Q: A phenylalanine sits on a helix at the site, with a leucine and an isoleucine about a turn away and charged residues around them. It belongs to the target, a hemerythrin-like metal-binding protein from Rhizomicrobium, which is paired with a 66-residue minibinder.

The target sequence: MAYMEWNTALKVGIAIFDDEHKKLIAVINRLHEALQAGCGQADLLREVDHLIDYTAMHFRHEEMYFDDWSYPAAKPHCASHAALYGKMCGFRHAITSSNGSGFHGLRATEEMLKFLKSWWFDHILIEDQAYGTYLMNKGVR

The starting binder: QREEREREMKEFLSKLNPEIAERITKAFNSPKFREKFREYGFSNMSFEDYRYSKFKKIKRNVEEKQ

In silico complex, binder last:
């Protein structure tokens, strides 16, 4: 059973972003799988960096659409994106700052995954749903 | 009627995977959700109407299968 499962309840109605959300969930699951497999800290950080990079690209892509279509709630939505990015960098720092003990790095990775799963469910169901409705009304598919 | 809408939402959520149903419930009851309603500044829509409209979109997504 996957750590975070895609569900059609999460569709925002814009195909490219629905696809990117599915990929984001897959990347989160890949980090969880690495953690459960007992992968070393270097491998965990590689997965964390991939997740951070993918998230940043996805946010830039959404924000381009907000600009192109003059989405009225773009400003608070972009602020949410910036806040998550900062939080993810903080988790990465906590993982690298474990004093030579893999146990603390594993715990920090677990906290990151728990936070991200909750954050992404809320973000998609609340904020992304709102832009999806707006863009669909503008004819974006 | 508020009671009919709440009953409809409960019945639909009971058919979903328990985790996604819980996430939807938490999201729709959250301060962030109410703040999103305020950001739109709807002049002719109550918060209850907004909440129900978002529920109906999710229901449509799940039921359409495409």
């Amino acid at each position: 059973m996957a750590y975070m499962e895609w569900n059609t309840a999460l569709k925002v109605g814009i195909a490219i972003f629905d696809d990117e959300h599915k990929k984001l969930i897959a990347v989160i699951n890949r980090l969880h799988e690495a953690l459960q497999a007992g992968c070393g800290q270097a491998d965990l950080l590689r997965e964390v960096d991939h997740l951070i990079d993918y998230t940043a690209m996805h946010f830039r892509h959404e924000e381009m659409y907000f600009d192109d279509w003059s989405y009225p709630a773009a400003k608070p939505h972009c602020a949410s994106h910036a806040a998550l990015y900062g939080k993810m960098c903080g988790f990465r720092h906590a993982i690298t700052s474990s004093n030579g003990s893999g146990f603390h790095g594993l715990r920090a990775t677990e906290e990151m995954l728990k936070f991200l799963k909750s954050w992404w469910f809320d973000h998609i169901l609340i904020e992304d749903q709102a832009y999806g409705t707006y863009l669909m009304n503008k004819g974006v598919r | 009627q508020r009671e009919e809408r709440e009953r409809e939402m409960k019945e639909f959520l009971s058919k979903l995977n328990p985790e996604i149903a819980e996430r939807i419930t938490k999201a729709f009851n959250s301060p962030k959700f109410r703040e999103k309603f305020r950001e739109y500044g709807f002049s002719n829509m109550s918060f209850e109407d907004y909440r129900y409209s978002k529920f109906k979109k999710i229901k449509r997504n799940v039921e359409e299968k495409q």

How do the two meet?

A: All structures and binding outcomes here come from computation, and none is measured. The binder's second helix lies along that nonpolar patch, the target's F121, L125 and I126. Its third helix runs from target I126 and E127 toward Y71 and P76, and its fourth meets target A9 to V12, Q129 and T133. Each mutant carries swaps in the binder and is compared with the best design so far.

Q: What does R23T+S30D do?

A: It is expected to reduce affinity sharply, and its placement on the target becomes uncertain. Binder R23 hydrogen-bonds to target S118 and lies against F121, despite the like charge of K117 nearby. Threonine may be too short for that job, while S30D puts a charge in a loop that grazes target I126.

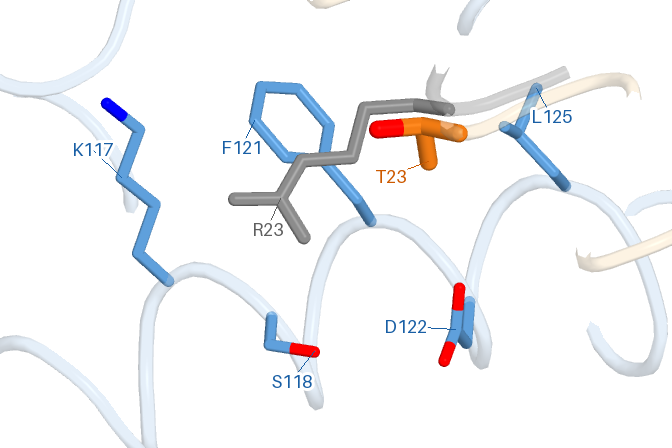
R23T near target K117, S118 and F121, with the old side chain gray, the new one orange and target residues blue. In every panel, a dashed line is a polar contact in that particular model; only those that persist from model to model count as bonds in the text.

Q: And A27L+F28L, both in the second helix?

A: Affinity is expected to fall. Leucine keeps A27's contacts with target L125 and I126 and adds D122, while position 28 loses a faint touch on L125. The fourth helix gains contacts, but binder I20 leaves target N7, L10 and F121. The extra bulk at 27 may lever that end away.

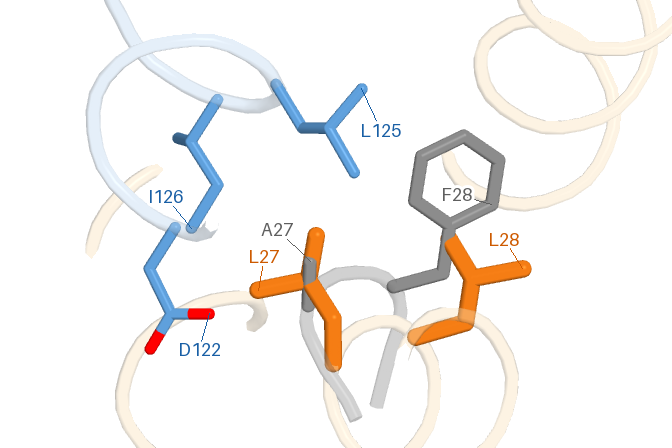
A27L+F28L beside target D122, L125 and I126.

Q: What about A27G+N61G?

A: A large drop in affinity is predicted, with no dependable binding arrangement. The swaps remove the methyl group that meets target L125 and I126 and the amide that hydrogen-bonds to the backbone of target K11. Glycine also tends to loosen helices.

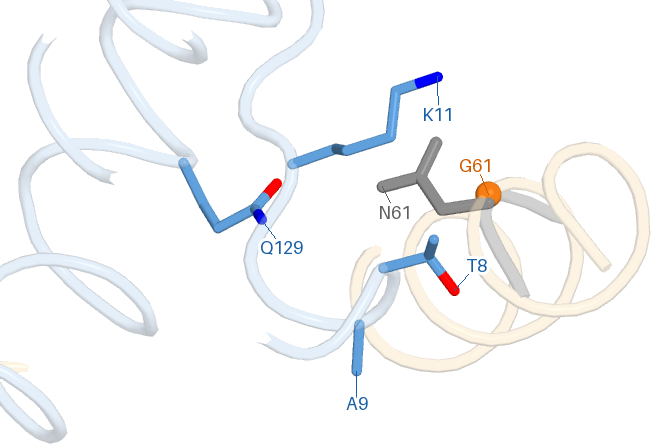
N61G near target A9 and K11, laid onto the earlier design's pose.

Q: How does E19R+Y40F fare?

A: This pair is expected to reduce affinity greatly, leaving the complex poorly defined. Binder E19 forms a salt bridge with target K117, which arginine would repel. Y40F removes the hydroxyl from a residue that hydrogen-bonds to target Y71 and the A130 backbone. The charge reversal is a plausible cause, though it is not isolated.

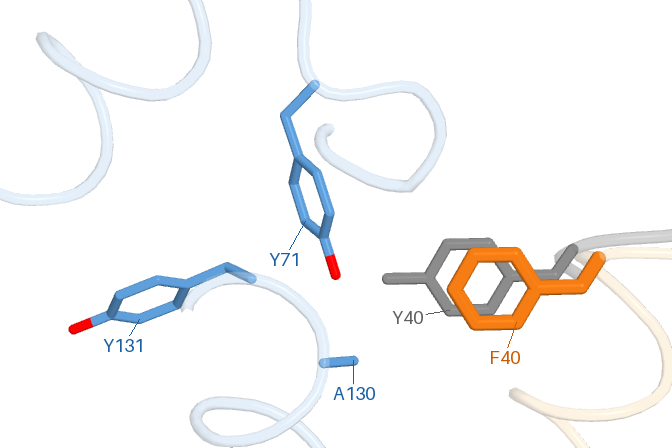
Y40F near target Y71 and A130, laid onto the earlier design's pose.

Q: What happens with R23K+F42D?

A: Predicted affinity falls steeply. Lysine still meets target F121 but loses arginine's hydrogen bond to S118. Binder I20 also slips off target L10, and Y40 off A130. Loop position 42 has no lasting target contact either way, so any harm from the aspartate is probably indirect.

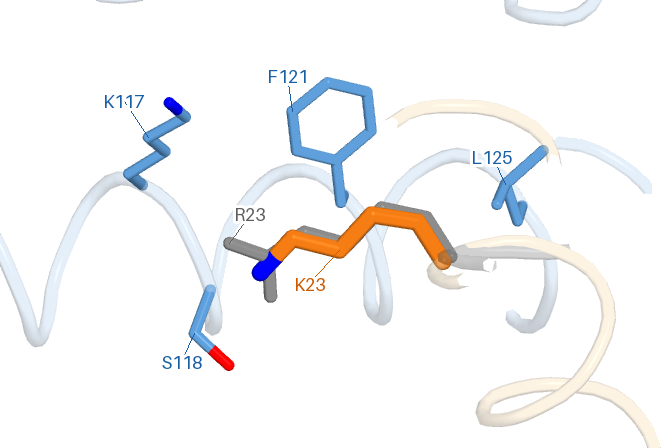
R23K beside target K117, S118 and F121.

Q: And A27S+K57I?

A: The mutant is expected to bind much more weakly, and it sits differently on the target. Binder K57 hydrogen-bonds to target Q129, T133 and the V12 backbone, which an isoleucine side chain cannot do. In the new arrangement I57 lies against target A56, and the polar S27 has no regular partner.

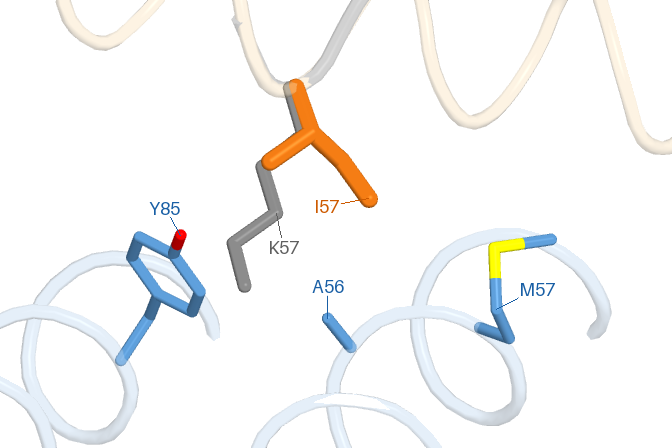
K57I near target A56, M57 and Y85, with the old binder laid onto the new pose.

Q: What does E19R+F33Y give?

A: Affinity is expected to drop a long way, and no reliable placement emerges. Arginine again replaces the acidic partner of target K117, while F33Y adds a hydroxyl to a ring resting on target I126. The recurrence of E19R strengthens the suspicion against it without clearing F33Y.

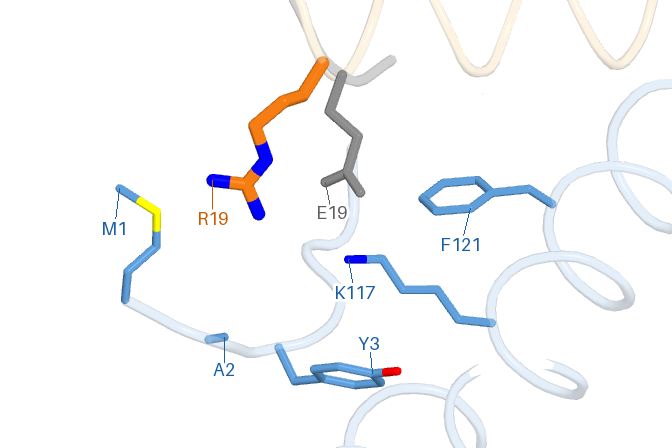
E19R near target K117 and F121, laid onto the earlier design's pose.

Q: How about E19D+I24Q?

A: These swaps are expected to reduce affinity severely, with the binder's position left in doubt. Aspartate keeps the charge but may not reach target K117. Glutamine puts a polar amide where I24 makes a hydrophobic contact with target L125.

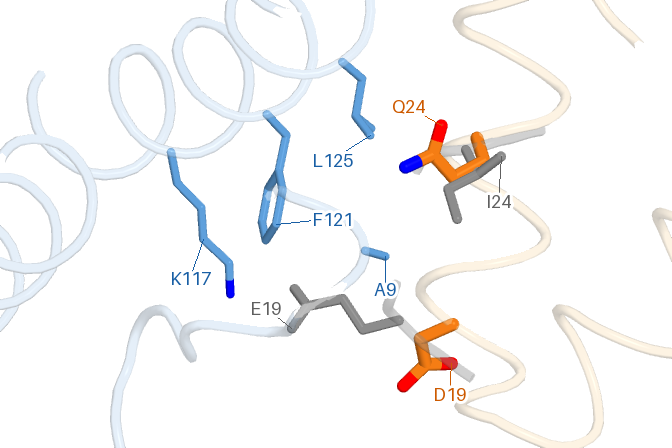
E19D+I24Q near target K117, F121 and L125, laid onto the earlier design's pose.

Q: And R23L+I24V?

A: The prediction is for reduced affinity. L23 still touches target F121 and V24 still touches L125, but the hydrogen bond to S118 goes, as does binder I20's contact with target L10. Nonpolar contact alone seems not to replace what arginine offers.

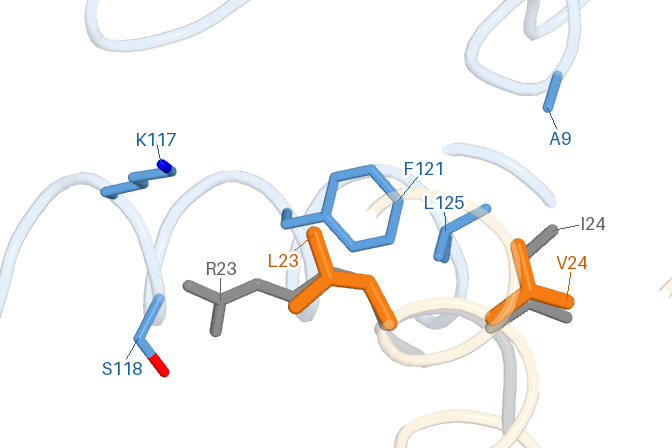
R23L+I24V beside target S118, F121 and L125.

Q: What comes of I24E+K32Q?

A: Much weaker binding is expected, without a trustworthy picture of the complex. I24E brings a charge to target L125, where shedding water would be costly. Binder K32 lies along target I126 and forms a salt bridge with E127, which neutral glutamine cannot preserve.

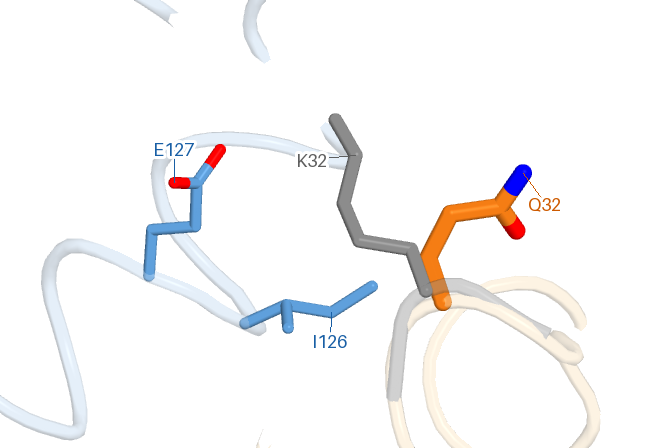
K32Q near target I126 and E127, laid onto the earlier design's pose.

Q: What about K57R+V62K, in the fourth helix?

A: Together they are expected to reduce affinity heavily, and the binder finds no clear seat. Arginine keeps the charge, but its broad tip may not fit where lysine bonds to target V12, Q129 and T133. V62K also makes a small nonpolar contact with target A9 long and charged.

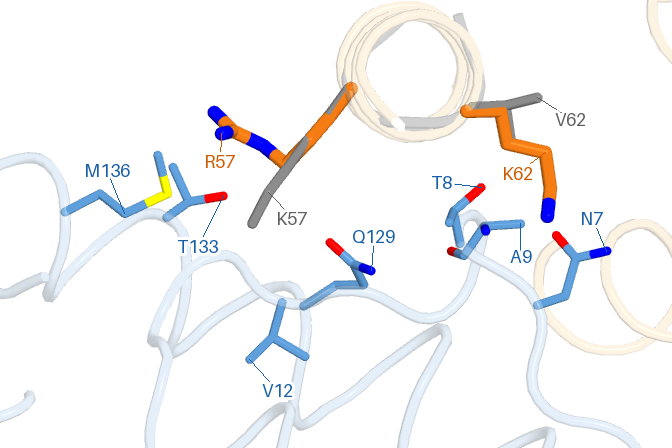
K57R+V62K near target A9, V12, Q129 and T133, laid onto the earlier design's pose.

Q: And K32W+I58G?

A: A major loss of affinity is predicted, and the binding geometry is uncertain. Tryptophan cannot form K32's salt bridge with target E127. Glycine removes the side chain with which I58 covers target A9, and may weaken the helix too.

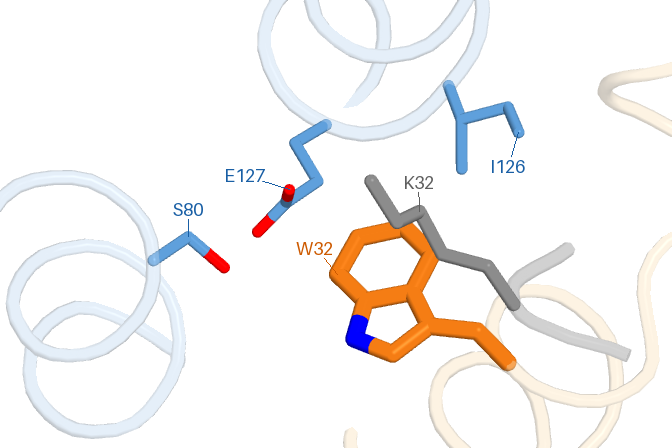
K32W near target I126 and E127, laid onto the earlier design's pose.

Q: How does A27F+S30V turn out?

A: It is expected to reduce affinity drastically, with no convincing fit. Binder A27 is close against target L125 and I126, probably leaving little room for a ring, and S30V alters the loop beside I126. Mutants with larger, smaller and more polar residues at 27 all do worse, though each carries another swap.

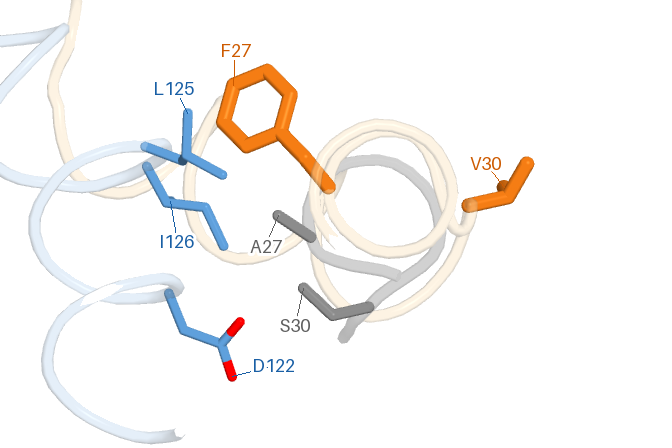
A27F+S30V near target D122, L125 and I126.

Q: What does I20L+I24L do?

A: Expected affinity is far lower, and the complex is no longer well defined. Binder I20 nestles among target N7, L10 and F121, and I24 meets L125. Leucine has the same size and hydrophobicity but branches farther out, so shape appears to matter at one or both positions.

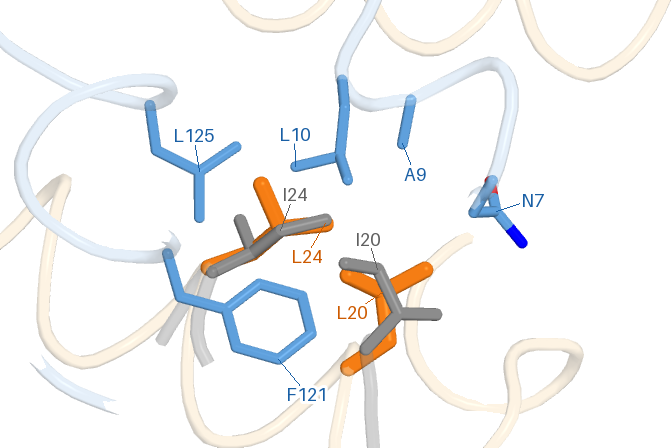
I20L+I24L near target N7, L10, F121 and L125.

Q: And F37Y+K54Q?

A: This mutant is expected to enhance affinity and becomes the best design so far. Q54 keeps lysine's hydrogen bond to target T133 without the charge, and position 37 has no persistent target contact before or after. Binder E19 gains a contact with target F121, while K36 loses one with I126. These small shifts do not clearly explain the gain.

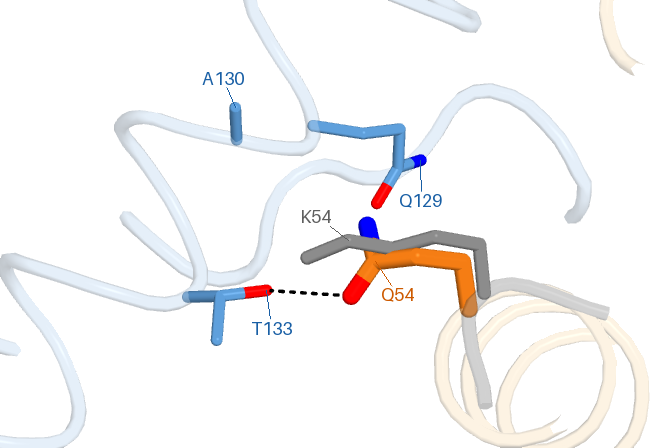
K54Q beside target Q129, A130 and T133.

Q: What about adding E63L+K65D to that design?

A: Affinity is expected to rise, so both swaps are carried forward. Binder D65 touches target T8, where lysine has no regular contact, while position 63 stays off the interface. Binder R23 again sits near the like-charged target K117. The T8 contact may help, but a change within the binder's own helix could too.

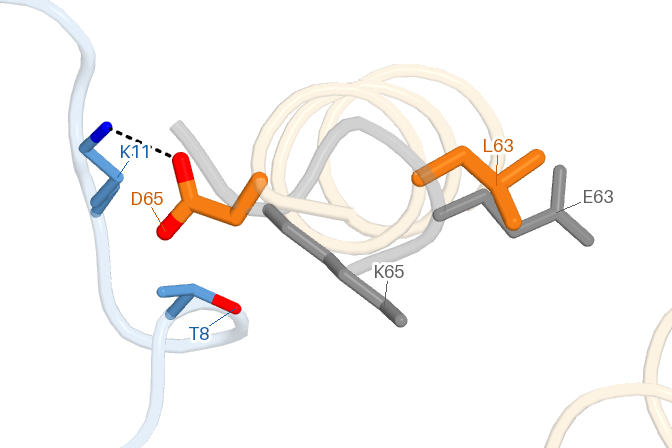
E63L+K65D near target T8 and K11.

Q: And K36V+Y40L on top of those?

A: The pair is expected to enhance affinity, giving a new best design so far. V36 only brushes target I126, E127 and A130, giving up lysine's salt bridge with E127. L40 keeps the contact with target Y71 but not tyrosine's contact with Y134. Elsewhere, binder E39 reaches target A73, Q54 bonds to the Q129 backbone and K57 rests on V12, while E19 leaves F121. Smaller side chains may let the third and fourth helices settle closer. Tyrosine's hydroxyl at 40 appears dispensable, which points further toward E19R in the earlier E19R+Y40F mutant.

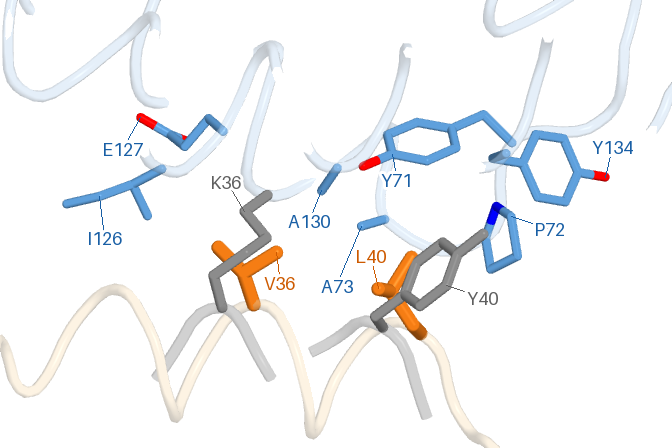
K36V+Y40L near target Y71, I126, E127, A130 and Y134.

Q: What does I20N+S30F do to that design?

A: It is expected to reduce affinity and is not kept. Binder I20 contacts target N7, A9, L10 and F121, whereas asparagine merely skims N7. F30 lies against target D122 and I126, and K57 gains contact with Q129, but K32 loses its salt bridge with E127. The additions apparently cannot make up for the losses.

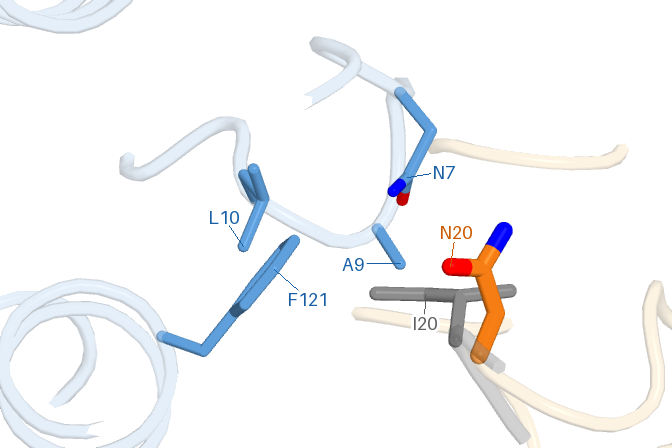
I20N beside target N7, A9, L10 and F121.

Q: Which design is best overall?

A: The one carrying K36V+F37Y+Y40L+K54Q+E63L+K65D. Its predicted affinity is far above the start's, and its interface is modelled with confidence.

Its sequence: QREEREREMKEFLSKLNPEIAERITKAFNSPKFREVYRELGFSNMSFEDYRYSQFKKIKRNVLEDQ

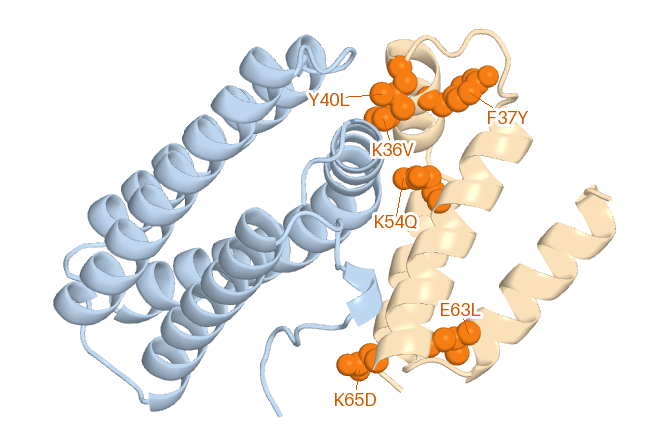
The whole final complex, with the target pale blue, the binder pale orange and side chains that differ from the start as orange spheres.

Q: What does this target want from a binder?

A: The predictions favor a closely fitted nonpolar center with polar partners around it, although paired swaps make each position's role an inference. On the binder's second helix, that means isoleucine at 20 against target L10 and F121, isoleucine at 24 against L125, and alanine at 27 against L125 and I126. F33 also covers I126, while I58 and V62 cover A9.

Around these, the favored design pairs binder E19 with target K117, K26 with D122 and K32 with E127. Arginine at 23 both bonds to target S118 and rests on F121. Binder K57 bonds to target V12, Q129 and T133, supported by Q54, and N61 bonds to the K11 backbone.

The predicted gains come around the edges, with smaller nonpolar residues at 36 and 40, glutamine at 54 and aspartate at 65, alongside swaps off the interface. The predictions disfavor polar or reshaped side chains at 20 and 24, a change of size at 27, a positive charge facing target K117, and replacing R23, K32 or K57, even where the charge is kept.